Side-chain requirements for a minibinder against the Cryptosporidium divalent cation tolerance protein

This site on the divalent cation tolerance protein of Cryptosporidium poses a problem of mixed chemistry. Leucines lie among charged side chains on its helices, beside loops and strands bearing serines, tyrosines and glutamates. A binder must cover the nonpolar surface while compensating the polar groups for any water it displaces.

Target sequence: MADKVDEFDAILVYVTTSSQSEALLIAKTLVEQNLCACVNIIPEIRSIYSYDGKINDNIEVMLVIKSTQDLFPALEKNILELHSYEVPEIIATKIDFGHSKFINWIRETVKKE

Starting binder, 72 residues: SPEEAVRAIARSAKRAGFSPEEALEILLDMLRAAQERGPRPGNRFAKFAERFDLDPDSPEAKAFVRLYERAQ

The two are predicted to dock like this:
Amino acid sequence: MADKVDEFDAILVYVTTSSQSEALLIAKTLVEQNLCACVNIIPEIRSIYSYDGKINDNIEVMLVIKSTQDLFPALEKNILELHSYEVPEIIATKIDFGHSKFINWIRETVKKE
Amino acid sequence: SPEEAVRAIARSAKRAGFSPEEALEILLDMLRAAQERGPRPGNRFAKFAERFDLDPDSPEAKAFVRLYERAQ
Repeated sequence: MADKVDEFDAILVYVTTSSQSEALLIAKTLVEQNLCACVNIIPEIRSIYSYDGKINDNIEVMLVIKSTQDLFPALEKNILELHSYEVPEIIATKIDFGHSKFINWIRETVKKE
Repeated sequence: SPEEAVRAIARSAKRAGFSPEEALEILLDMLRAAQERGPRPGNRFAKFAERFDLDPDSPEAKAFVRLYERAQ
């Protein structure tokens, strides 16, 4: 059984950027400040969405960020300072289950003060 | 403002351990992306990118490197 977590619940945060360079800047900035433990960068995603009455089809970059629930406001603030989009995709979900040593590593790695 | 965002990029890149050359390359890539038809509503750099000579040796690029060098 995976261990339960509390206010320091591990979370995944998904952020989409227009370029690899922007993704790399954001990822290293967040890790350097211990606002997250890890960022995976998926260098090519294909985004299909409706905007301005049309279906759009574009290549973007996805960041998958591992952090804790209490840090989400700081994550969002720091991402917004760097992100080029006026309305960026910044969404999060809790990790309900995980390998306990990996989950504990996330909690121990991120900023506590 | 886009000017504030560019200063934030310089500070963040320096703190994250990018060289000045890498930081400049990141900025230029972001401005180039802003000049193209973007996939999302609005790009903070769209108008600023029109005024920025993307040549790495341009006065604008050199000014950015100076911001990077002075960033804390």

All structures and outcomes here are computational predictions, untested by experiment. Each variant is compared with the baseline, the best design so far. Mutations are always in the binder, and the partners named for a binder residue belong to the target.

1. R15G/R44H alters the first helix, where R15 rests against Q33, and the loop after the second. There R44 hydrogen-bonds to the backbone of target L80, E81 and H83 and pairs its main chain with that of S84. Predicted affinity falls. G15 only grazes E32, while H44 keeps the H83 and S84 bonds but exchanges L80 and E81 for Y85. Binder G42 also loses its backbone bond to E86. Shorter reach or a less stable helix could be responsible.

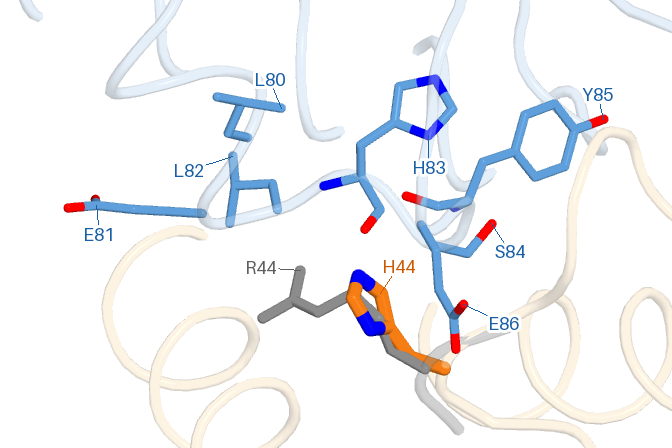
R44H, with the old side chain in gray, the new one in orange and target residues L80 to E86 in blue. The close-ups each come from a single predicted structure, whose polar contacts are dashed; the description keeps to bonds found in a majority of the models.

2. I26H replaces a second-helix isoleucine lying against target S21 and L25. The modelled interaction gets much weaker, and the binder has no reliable placement. A polar ring probably suits the leucine surface poorly.

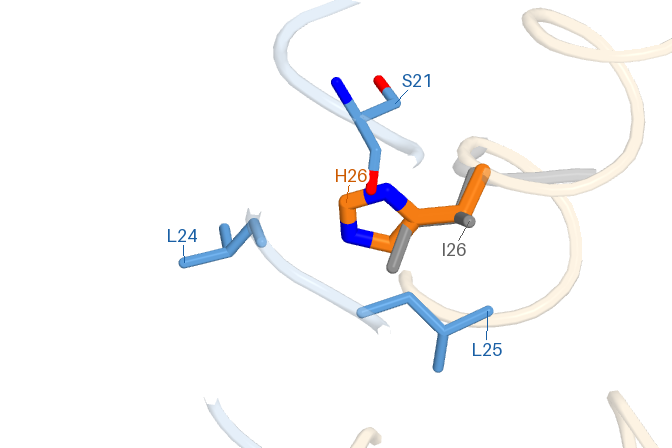
I26H beside target S21, L24 and L25.

3. N43W changes a loop asparagine that touches target S84. A large predicted loss follows, leaving the binding geometry uncertain. The indole may be too bulky for this close approach between loops.

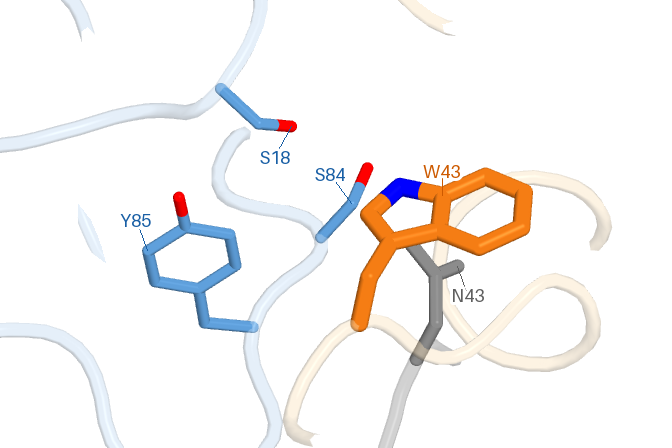
N43W with target S18, S84 and Y85.

4. R44S shortens the side chain that reaches the backbone of target L80, E81 and H83. It comes out behind in the prediction. Serine merely brushes E86, and new bonds from binder R37 to the backbone of S18 and I59 apparently cannot make up the difference.

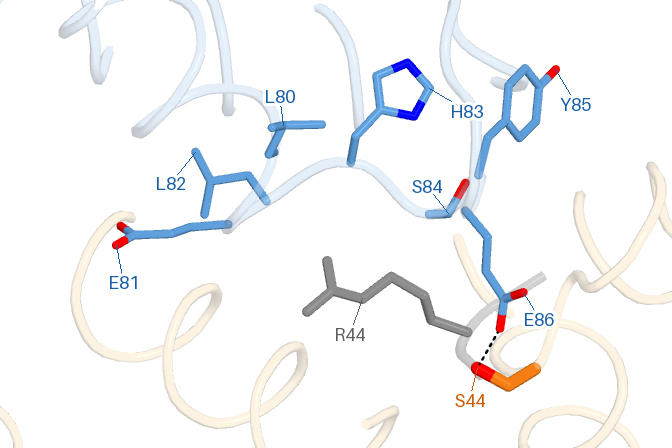
R44S against target L80 to E86.

5. R44Y offers the same stretch of target backbone an aromatic ring in place of arginine. The modelled interaction weakens. Tyrosine retains the H83 and S84 bonds but misses L80 and E81, and binder P39 no longer packs against Y49. Size alone seems a poor substitute for a flexible, charged donor.

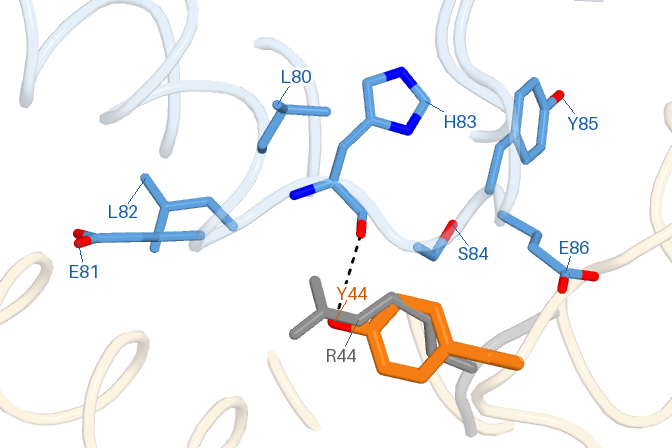
R44Y alongside target L80 to E86.

6. A8G/R40S/R44V changes first-helix A8, which skims E81 and L82, loop residue R40, which forms salt bridges with E60 and E89 and touches Y85, and the backbone-binding R44. Predicted affinity falls sharply, and no dependable complex emerges. Removing positive charge beside an acidic surface is a plausible cause, though the mutations cannot be separated.

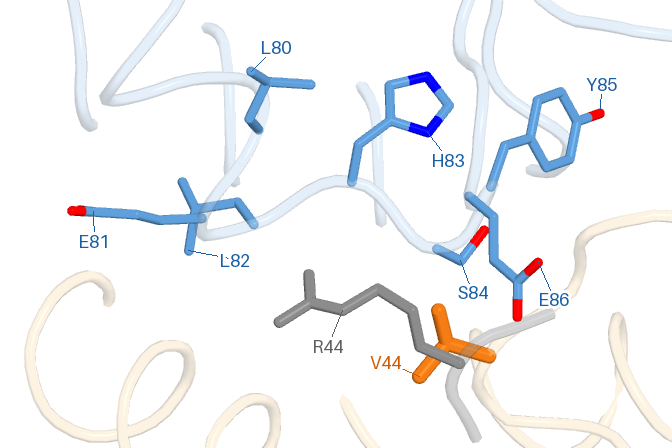
R44V near target L80 to E86.

7. A13V/R15L/M30K alters helical positions: A13 lightly touches L25, R15 meets Q33, and M30 lies against E22. The variant finishes far behind in the prediction. Lysine might be expected to pair with E22, but without a trustworthy structure, the contacts cannot explain the loss.

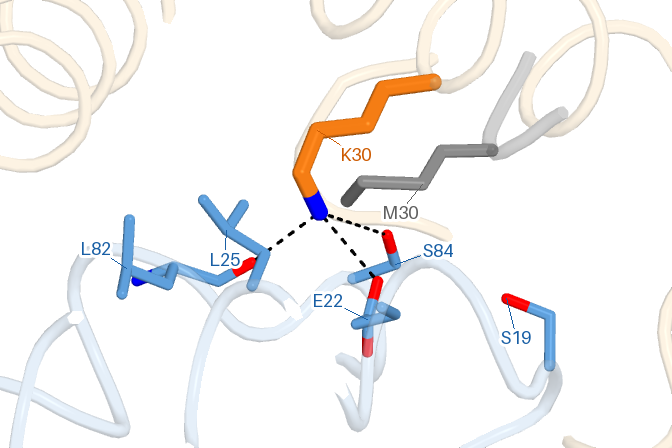
M30K among target S19, E22, L25, L82 and S84.

8. R37H/R44K replaces two loop arginines, R37 without a steady partner and R44 bonded to the target backbone around H83. Predicted affinity rises, and both mutations enter the baseline. H37 grazes N58, while K44 keeps the bonds to L80, H83 and S84 but not E81. Lysine's charge probably suits the carbonyls exposed where the target helix ends, although either mutation could supply the gain.

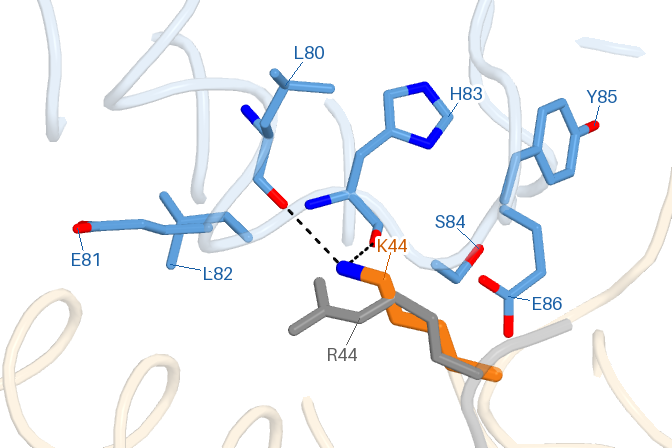
R44K facing target L80 to E86.

9. A16Q lengthens a first-helix alanine that sits against target K28. The result is a large predicted loss, with no settled binding mode. A long polar side chain may be hard to accommodate here.

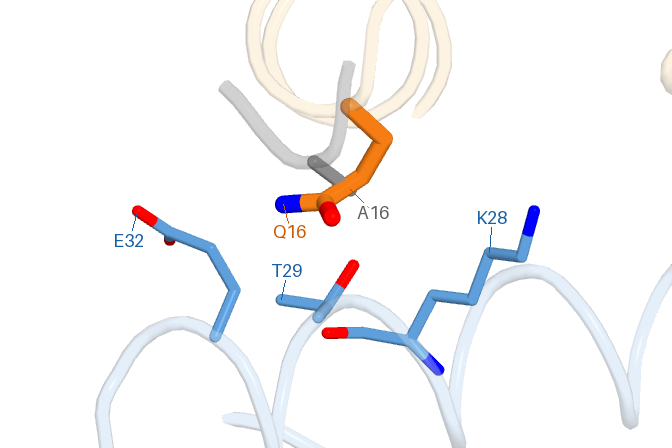
A16Q with target K28, T29 and E32.

10. I26V/G42Q trims the isoleucine on S21 and L25 and adds a side chain to the loop glycine whose backbone bonds to that of E86. The modelled interaction becomes much weaker. Yet those contacts persist, binder M30 and K44 gain packing, and R15 leaves Q33. The contacts explain little, though looser packing by valine or strain in the loop is possible.

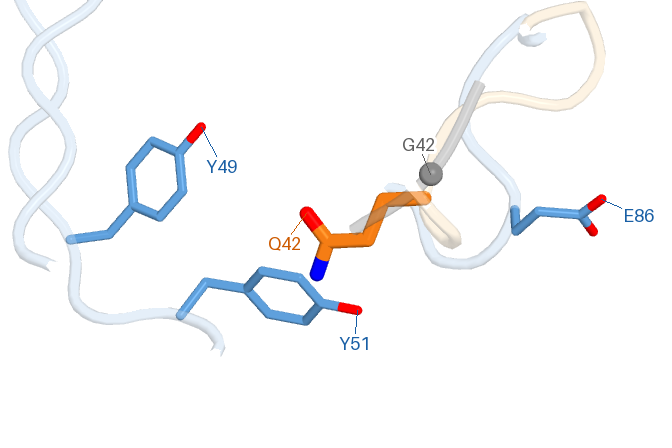
G42Q beside target Y49, Y51 and E86.

11. I26V/D29L/F45L combines the same trimming with changes to second-helix D29, which hydrogen-bonds to S21, and third-helix F45, which touches S84. Predicted affinity drops steeply, and the binder cannot be placed with confidence. Leucine cannot reproduce aspartate's hydrogen bond, which may contribute. I26V is again suspect, but is not tested alone.

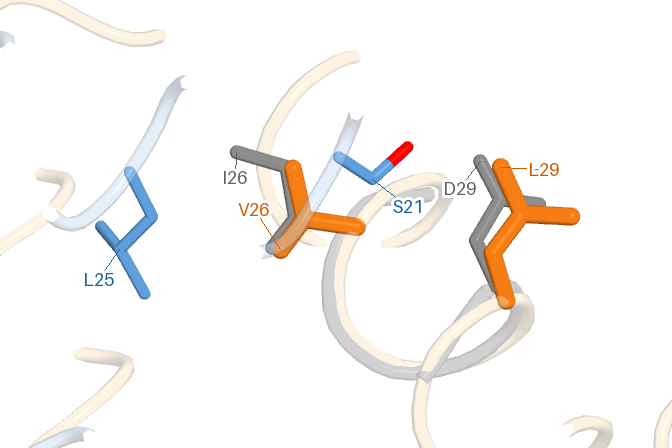
I26V and D29L with target S21 and L25.

12. A13N/P41A changes the alanine at the edge of target L25 and the loop proline resting on Y51 and V87. It comes out far behind in the prediction, without a well-defined complex. Losing proline may cost both packing and loop rigidity, while asparagine may fit poorly beside leucine.

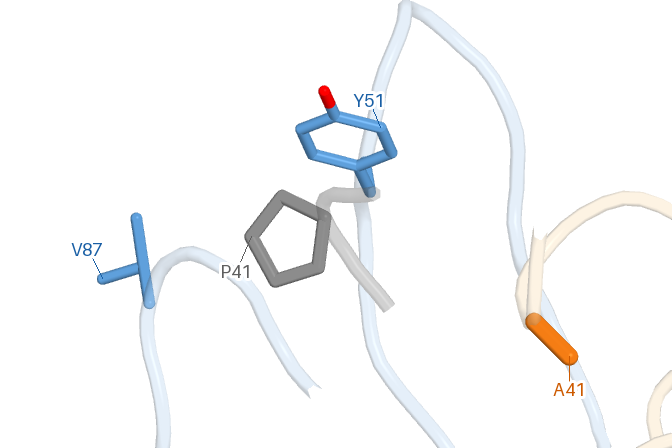
P41A, overlaid on the earlier design's pose, with target Y51 and V87.

13. A5L enlarges a first-helix alanine that has no steady target contact. The modelled interaction gets stronger, and L5 joins the baseline. Leucine reaches L82 and S84, while binder F45 gives up its contact with S84. Covering more nonpolar surface at L82 is the likely benefit.

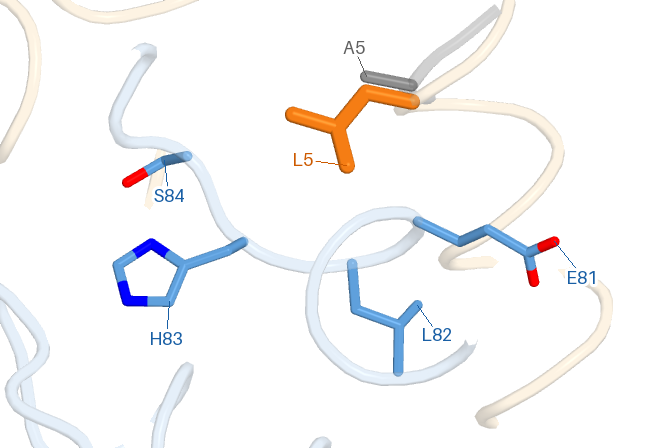
A5L next to target E81, L82, H83 and S84.

14. A16V/Q35L/P39D changes A16 on K28, second-helix Q35 with no steady partner, and loop residue P39, which touches Y49 and N58 and bonds through its backbone to Y49. A predicted gain carries all three into the baseline. V16 spans K28, T29 and E32, L35 remains unengaged, and D39 lies against Y85, which binder R40 releases. Compact valine may fit where glutamine does not, but its contribution is not isolated.

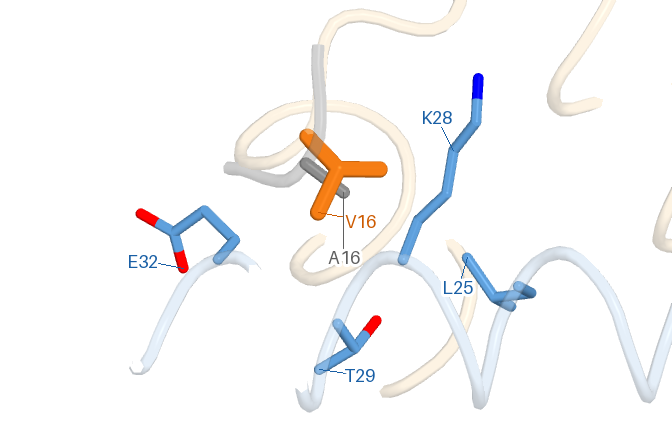
A16V among target L25, K28, T29 and E32.

15. K44M replaces the lysine that bonds to the backbone of L80, H83 and S84 and lies against S84 and E86. Predicted affinity falls heavily, and no reliable arrangement remains. Methionine has similar length but no ammonium group, suggesting that charge and hydrogen-bond donation matter. The milder losses with histidine, serine and tyrosine on the starting design are consistent with this.

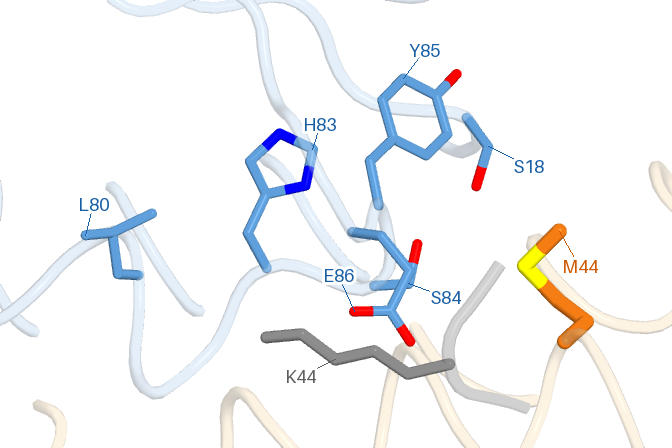
K44M, overlaid on the earlier design's pose, with target L80, H83, S84 and E86.

16. A8N/L27F alters A8, in glancing contact with E81 and L82, and second-helix L27, which lacks a steady partner. Predicted affinity is essentially unchanged, so the baseline stands. N8 touches E81 and bonds to its backbone, while F27 remains unengaged. The new bond may only repay the cost of displacing water.

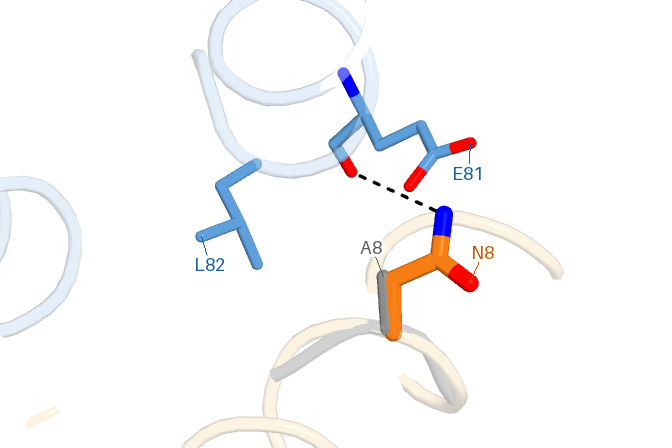
A8N beside target E81 and L82.

The best design is variant 14, carrying A5L/A16V/Q35L/R37H/P39D/R44K. It comes out far ahead of the starting binder in the prediction, with a confidently modelled interface.

Final sequence: SPEELVRAIARSAKRVGFSPEEALEILLDMLRAALEHGDRPGNKFAKFAERFDLDPDSPEAKAFVRLYERAQ

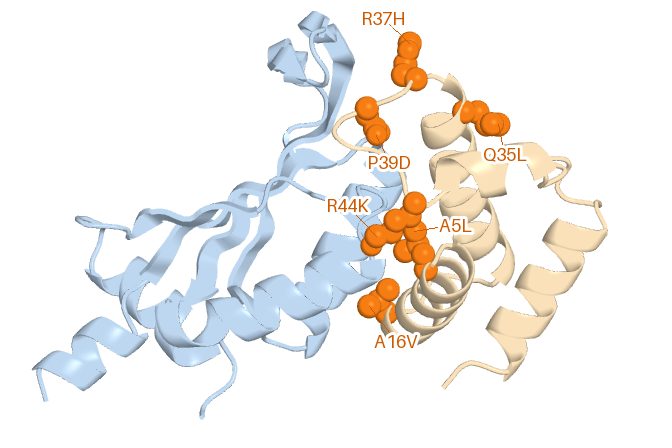
The final complex, with the target in pale blue, the binder in pale orange and side chains that differ from the start as orange spheres.

Against the target's helices, the predictions favor nonpolar side chains: binder L5 on L82, I9, F18 and I26 around L25, and a compact residue such as V16 beside K28. Of the retained mutations, only A5L shows its benefit alone. Polar contacts flank this patch, with binder D29 bonding to S21 and R15 pairing with E32.

In the binder's loop, they favor lysine or arginine at position 44, long and positively charged, to reach the backbone of target L80 and H83. The best design also preserves R40 for its salt bridge to E89, P41 against Y51 and V87, G42 bonded to the E86 backbone, and N43 against S84.

The predictions argue against neutral replacements at binder position 44, histidine at 26, tryptophan at 43 and glutamine at 16. Changes at 13, 15, 29, 30, 40 to 42 and 45, along with I26V, also warrant caution, although their losses appear only in combinations.